Side-chain swaps in a minibinder against a HeH/LEM domain-containing protein

The target is a HeH/LEM domain-containing protein from Alcaligenaceae.

Target sequence: MKILYTTKHQDIPAGLSVRNPQYFEKPEQGVKAVYVDGDYPNIVQAYQGLGVDVEVVTIGDAEQAPVDPTDMGLPALRKHLKALGIEFDPKATKDELLALLPPKE

Starting binder: SLANMSPAQLAERAFMDKIQRFKRTLLMMLIARADGDTAQARQYLQQAEQLFDELMRFVRENPDYAADGSHLRRILERAREILARPRNQ

This is the structural model for those sequences.
């Protein structure tokens, strides 16, 4: 059995078993290879400790996340505001969303 | 519900869904490459490039998403680089 740990479940080809990495408790038995989509060192270490082949298959998600809100994409800016607990109009433009952010100081 | 969404909200949802398809396609490219199936990995990259062209059309029509377009381009450039080098990395 080959397992892919990812939150991106749709349209995965046959021949892979898919698991949500956020609900990982312990490695499964009978696993020949594991692919990990994301930063989950607990999963990697658990399977490597059993001698199972593990590949990290992350593409671009953690790379160069903007620290400046003006450089964020529109969906990322909305997630940022939501994480800060700031309510916003779903029709707001990027400039209107940026105006909701607290001063840098 | 979807029945209460404006045309702009529906268009953004479709854009976000296509971004997810783009990322999943590149994930499948990485898995195919890890399995040594370079021909399949190239096919997934071609599919991702087609999705990218569609995403960039939306960005050209919707300037508020310019930063999203730049991030997607960087992801695709990274995918091209990965497929061009040896698998042992």
């Amino acid at each position: 059995m080959k397992i892919l740990y990812t939150t991106k479940h749709q349209d995965i080809p046959a021949g892979l078993s898919v698991r949500n990495p956020q609900y990982f408790e312990k490695p499964e038995q009978g696993v020949k290879a594991v692919y990990v989509d994301g930063d989950y060192p607990n999963i990697v270490q658990a399977y490597q400790g059993l001698g199972v082949d593990v590949e990290v298959v992350t593409i671009g998600d953690a790379e160069q996340a903007p620290v400046d809100p003006t450089d964020m994409g529109l969906p990322a800016l909305r997630k940022h505001l939501k994480a800060l607990g700031i309510e916003f109009d779903p029709k707001a433009t990027k400039d209107e969303l940026l105006a909701l952010l607290p001063p840098k100081e | 519900s979807l029945a209460n969404m404006s045309p702009a909200q529906l268009a953004e949802r479709a854009f976000m869904d296509k971004i997810q398809r783009f990322k999943r396609t590149l994930l499948m490219m990485l898995i195919a490459r890890a399995d040594g199936d370079t021909a399949q990995a190239r096919q997934y990259l071609q599919q991702a490039e087609q999705l990218f062209d569609e995403l960039m059309r939306f960005v050209r029509e919707n300037p508020d998403y310019a930063a999203d377009g730049s991030h997607l381009r960087r992801i695709l450039e990274r995918a091209r680089e990965i497929l061009a080098r040896p698998r042992n990395q």

Every structure and binding outcome here is a computed prediction, with no affinity measurement behind it.

The first candidate gives the binder phenylalanine in place of Leu30, asparagine in place of Ala34 and leucine in place of Tyr44. On the target, Leu30 touches Val57 and Ile59, Ala34 meets Glu55, and Tyr44 grazes Pro13. Predicted binding is weaker. No reliable pose emerges to explain why.

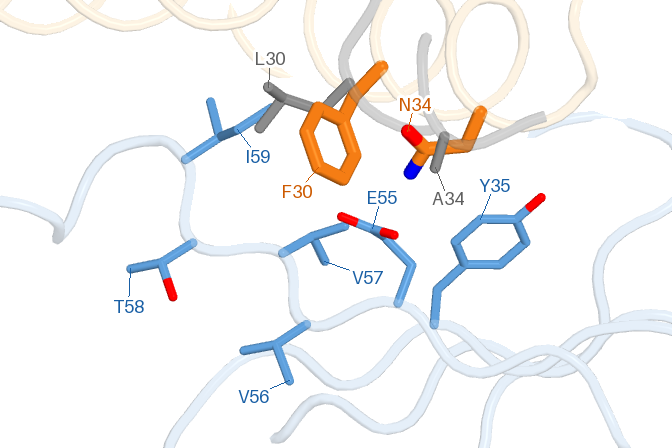
Phenylalanine for Leu30 and asparagine for Ala34 near target Glu55, Val57 and Ile59, with old side chains gray, new ones orange and target residues blue. Throughout, dashed lines are the polar contacts of just the one model drawn; the text goes by what most predictions agree on, which may be fewer bonds.

Next come aspartate in place of Tyr65, which rests on target Leu74, and histidine in place of Arg74, which has no steady partner. Predicted affinity holds level, and as with any tie, the parent sequence stays. The binder shifts and His74 reaches target Ala65 and Pro66, perhaps offsetting contacts lost at target Leu74, Pro75 and Arg78.

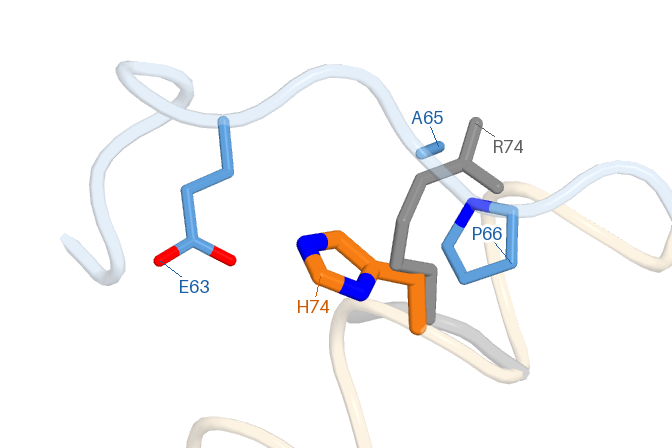
Histidine for Arg74 near target Glu63, Ala65 and Pro66, with the old binder overlaid on the new pose.

Another candidate has phenylalanine in place of Leu27 and asparagine in place of both Asp68 and His71. Leu27 touches target Asp37 and Val57, Asp68 sits on target Gly73 and hydrogen-bonds to the adjacent Leu74 backbone, and His71 has no lasting contact. It is predicted to bind far worse. Its placement is too uncertain to single out a cause.

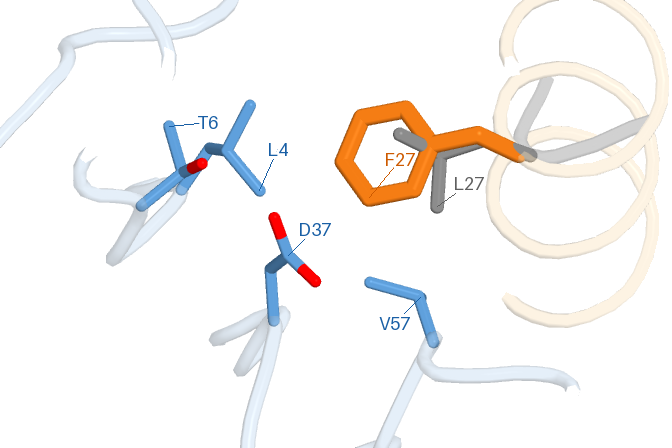
Phenylalanine for Leu27 near target Leu4, Asp37 and Val57.

Now take tyrosine in place of Asp35, tryptophan in place of Ala67 and lysine in place of Arg78. Asp35 forms a salt bridge with target Lys2 and a hydrogen bond with target Tyr35; the other two only skim the surface. Predicted affinity falls sharply. There is no dependable pose, but losing the charge pair is a plausible contributor.

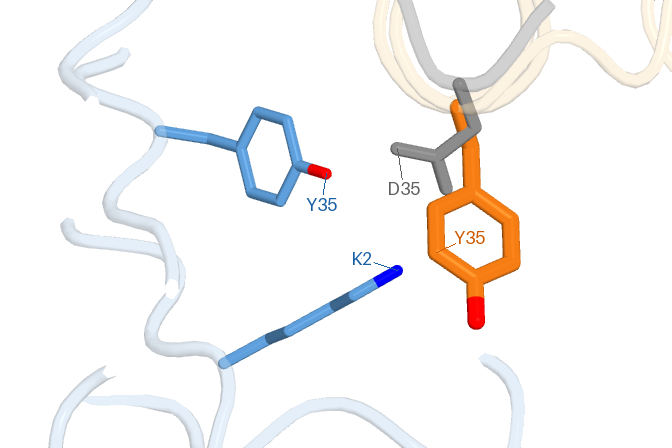
Tyrosine for Asp35, overlaid on the parent pose, near target Lys2 and Tyr35.

The fifth candidate carries histidine in place of Lys23, glycine in place of Ala34 and tyrosine in place of Ile82. On the target, Lys23 contacts Lys8 and pairs with Asp61, Ala34 touches Glu55, and Ile82 brushes Ile59. The combination is expected to hurt. Its geometry is unresolved, though glycine may loosen the first helix.

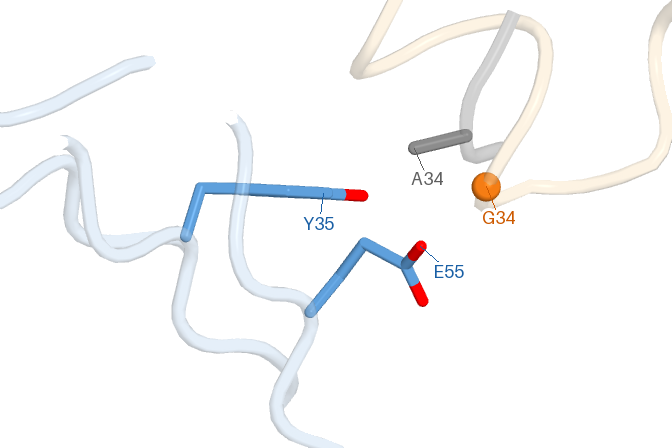
Glycine for Ala34 near target Tyr35 and Glu55.

Valine in place of Ile19 comes with glutamine in place of Met28 and glutamate in place of Asp68. Ile19 has no regular partner, Met28 covers target Pro13, and Asp68 holds the target's Leu74 backbone. Predicted binding weakens, with no trustworthy pose. Glutamate may be too long for that backbone bond.

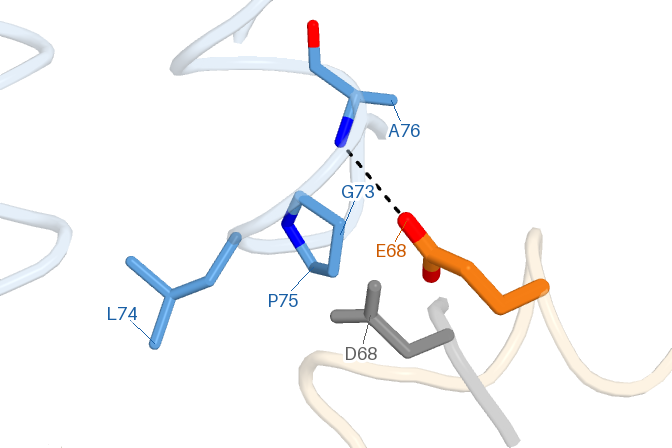
Glutamate for Asp68 near target Gly73, Leu74 and Pro75.

Leucine in place of Ala34 and asparagine in place of Asp68 alter the residues facing target Glu55 and Leu74. The pair is predicted to destabilize the complex, and the new contacts cannot be read. Asparagine may accept the backbone hydrogen bond less well than a charged aspartate.

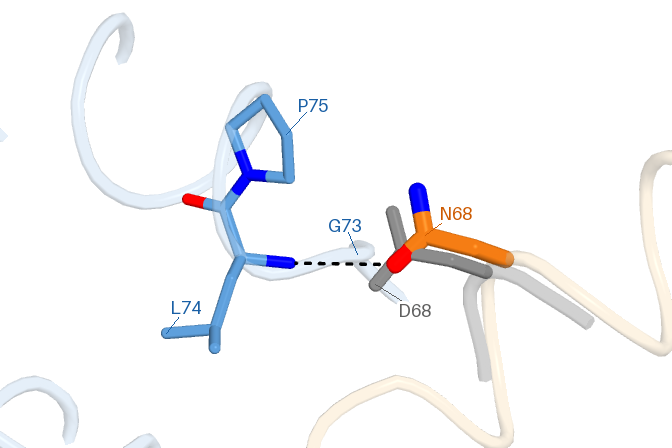
Asparagine for Asp68 near target Gly73, Leu74 and Pro75.

A lone swap puts arginine in place of Ser6, a loop residue just reaching target Lys91. Predicted binding is essentially unchanged. Arg6 lies against that lysine, so repulsion may cancel the added contact.

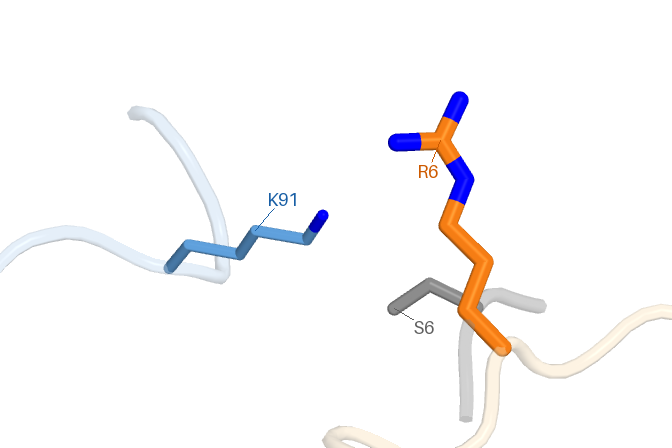
Arginine for Ser6 beside target Lys91.

The ninth candidate has threonine in place of Glu12, which pairs with target Arg78, and leucine in place of Met28, which touches target Pro13. Predicted affinity stays similar. Leu28 keeps the proline contact, but the salt bridge and the backbone bonds from binder Asp64 and Asp68 vanish. The contacts do not explain this tolerance.

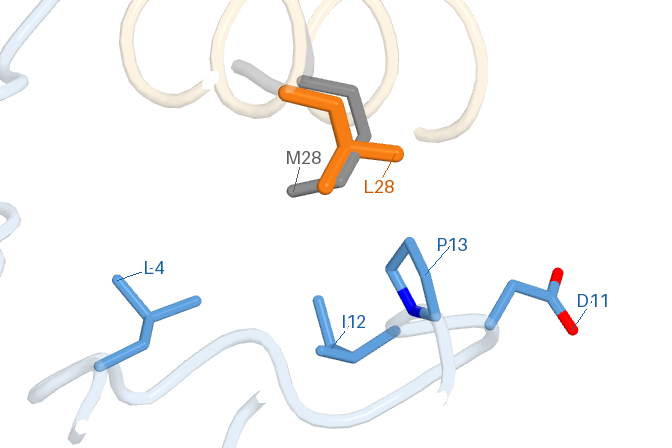
Leucine for Met28 near target Ile12 and Pro13.

Then come tyrosine in place of Lys23, isoleucine in place of Leu27 and arginine in place of Ser70. Lys23 meets target Lys8 and Asp61, Leu27 meets target Asp37 and Val57, and Ser70 is unengaged. Predicted binding is stronger, and this becomes the parent sequence. On the target, Tyr23 keeps Lys8, Ile27 trades Val57 for Leu4, and Arg70 pairs with Asp71. Either the repacking or the new salt bridge could be responsible.

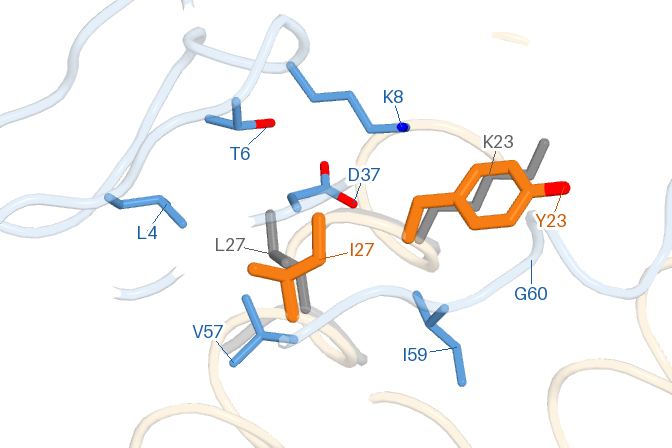
Isoleucine for Leu27 and tyrosine for Lys23 near target Leu4, Lys8 and Asp37.

The next candidate has asparagine in place of Asp35, partner to target Lys2 and Tyr35, and leucine in place of Ile75, which lies on target Ile59, Gly60 and Glu63. Predicted affinity falls. Asn35 retains the hydrogen bond without the salt bridge, and Leu75 reaches only Gly60. Both losses could matter.

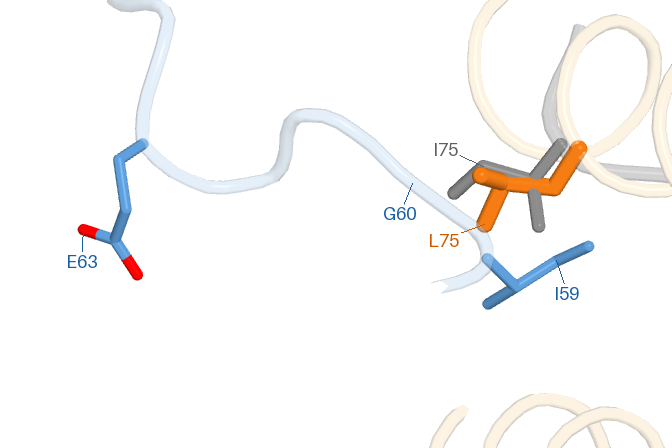
Leucine for Ile75 near target Ile59, Gly60 and Glu63.

Leucine then goes in place of both Arg21, which lacks steady contact, and Ile27, which touches target Leu4 and Asp37. This is predicted to bind worse. Leu27 exchanges target Leu4 for Val57, while binder Arg24 and Arg70 lose salt bridges to target Asp11 and Asp71, so the cost may be indirect.

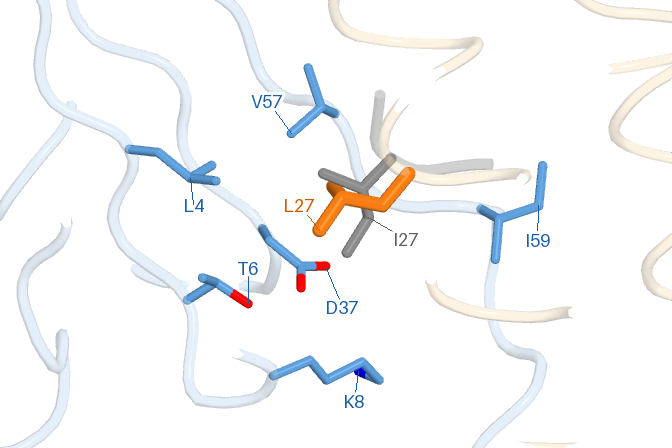
Leucine for Ile27 near target Leu4, Asp37 and Val57.

Consider asparagine in place of Asp64, lysine in place of Arg70 and glutamate in place of Arg78. On the target, Asp64 holds Thr93 and Lys94, Arg70 pairs with Asp71, and Arg78 meets Ile59 and Glu63. The expected effect is neutral. Both arginine salt bridges disappear, possibly balanced by hydrogen bonds from Asn64 to target Asp95 and from Glu78 to the target's Gly60 backbone.

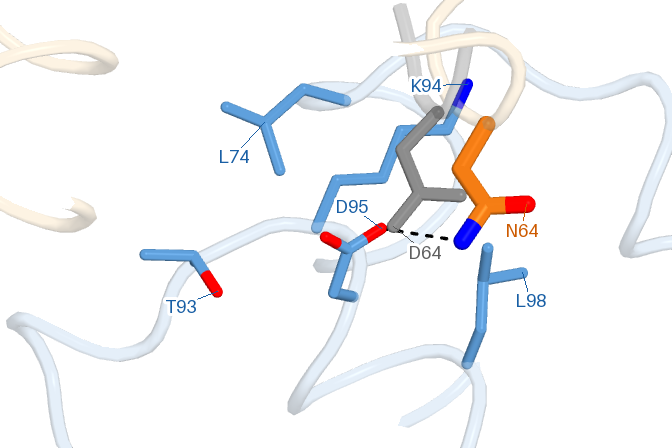
Asparagine for Asp64 near target Lys94, Asp95 and Leu98.

Serine in place of Ile31 changes a side chain nestled against target Leu4, Tyr35 and Val57. Predicted affinity rises, and the swap is carried forward. The binder repositions, with Ser31 hydrogen-bonding to target Lys2 and touching Leu16, and binder Tyr23 bonding to target Gly60 and Asp61. The small polar side chain probably permits a seating that repays the lost hydrophobic contact.

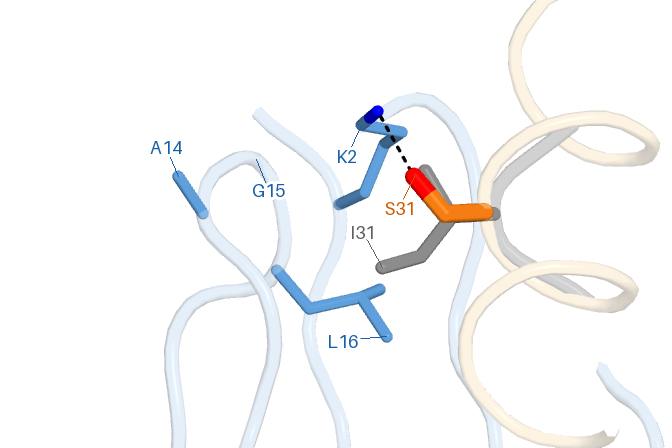
Serine for Ile31 near target Lys2 and Leu16, with the old binder overlaid on the new pose.

Tryptophan in place of Met5 alters a loop position with no persistent target contact. Predicted binding hardly moves. Trp5 finds no partner either, which is likely why.

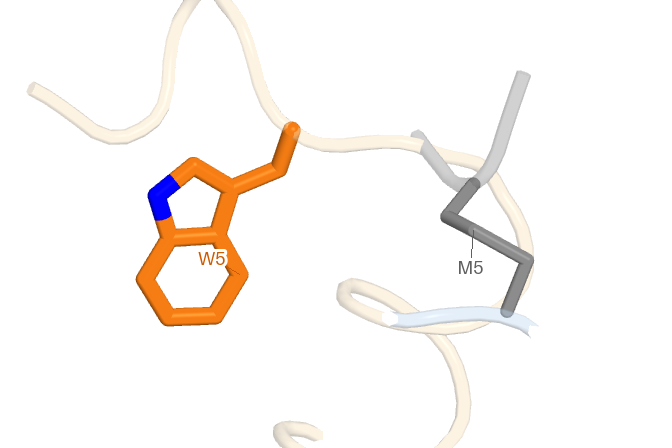
Tryptophan for Met5, with the binders overlaid and no target residue close enough to draw.

The following candidate has valine in place of Leu26, currently without a steady partner, and leucine in place of Ile27, now on target Gln10, Pro13 and Ile59. It is predicted to stabilize the complex and becomes the parent sequence. Val26 reaches target Ile59, while Leu27 spans target Pro13, Leu16 and Ile59. Leucine may suit the more hydrophobic surroundings of the shifted pose, though neither swap is tested alone.

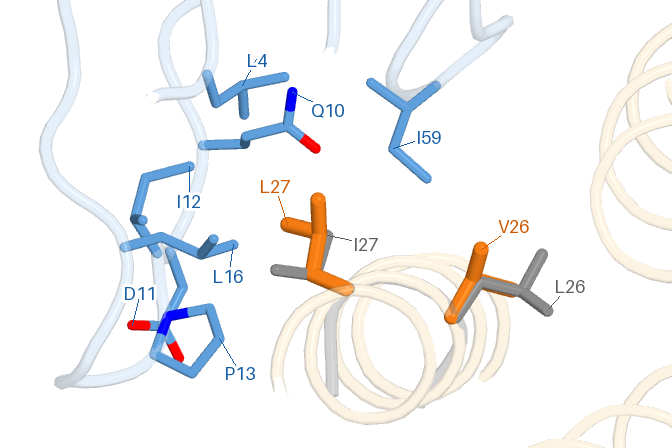
Leucine for Ile27 and valine for Leu26 near target Pro13, Leu16 and Ile59.

Leucine in place of Tyr44 accompanies serine in place of Arg70. Tyr44 has no stable contact, and Arg70 now only grazes target Asp71. These swaps are expected to hurt. Neither new residue engages the target, but binder Tyr23 loses contacts with target Ile59 and Asp61, suggesting an indirect effect.

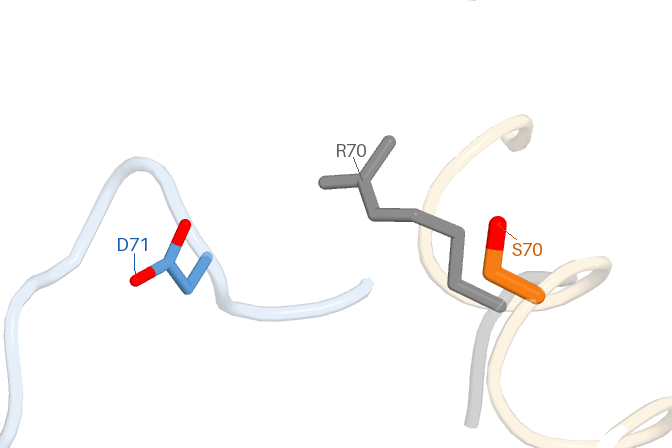
Serine for Arg70 near target Asp71.

A further candidate has arginine in place of Gln20, lysine in place of Tyr23 and glutamate in place of Asp68. On the target, Gln20 brushes Asp61, Tyr23 grips Ile59 through Asp61, and Asp68 holds Gly73 and Leu74. Predicted affinity is about the same. Arg20 takes over target Asp11 from binder Arg24, Lys23 bonds to the target's Ile59 backbone, and Glu68 keeps only faint contact. Gains and losses may roughly cancel.

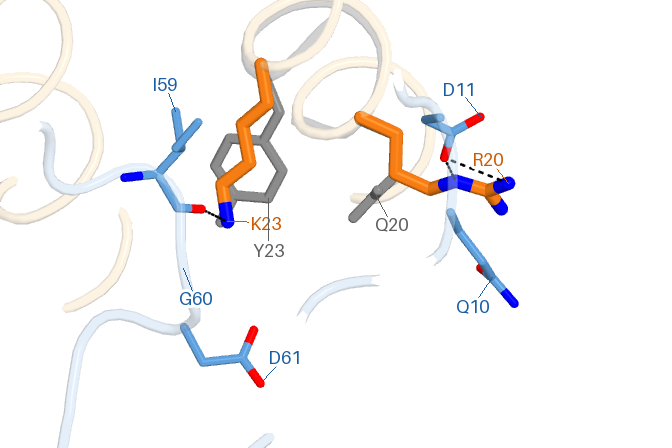
Lysine for Tyr23 and arginine for Gln20 near target Asp11, Ile59 and Asp61.

The best design is the sixteenth candidate, predicted to bind far better than the start. It has tyrosine in place of Lys23, valine in place of Leu26, serine in place of Ile31 and arginine in place of Ser70, with position 27 back at leucine.

Final binder: SLANMSPAQLAERAFMDKIQRFYRTVLMMLSARADGDTAQARQYLQQAEQLFDELMRFVRENPDYAADGRHLRRILERAREILARPRNQ

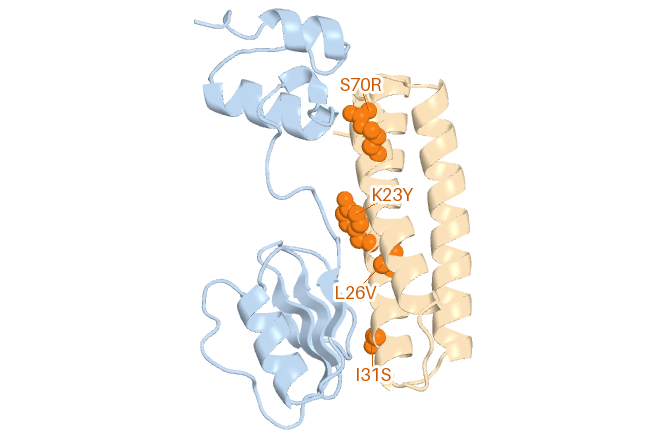
The final complex, with the target pale blue, the binder pale orange and side chains that differ from the start as orange spheres.

Against this target, the predictions favor a first helix with moderately sized hydrophobic side chains at 26, 27, 28 and 30, covering target Pro13, Leu16, Val57 and Ile59. Around that patch they favor tyrosine at 23 for the target's Asp61 loop, arginine at 24 for target Asp11, and serine at 31 and aspartate at 35 for target Lys2. Only the serine's benefit is isolated by a single swap.

On the third helix, the favored design uses Asp68 for the target's Leu74 backbone and Ile75 for target Ile59, and keeps Arg70 despite its faint contact. The predictions discourage removing the charge at 35, placing phenylalanine at 27 or 30, and replacing Ala34, and no candidate replacing Asp68 comes out ahead. These cautions all rest on combined swaps, so the blame on any one position remains uncertain.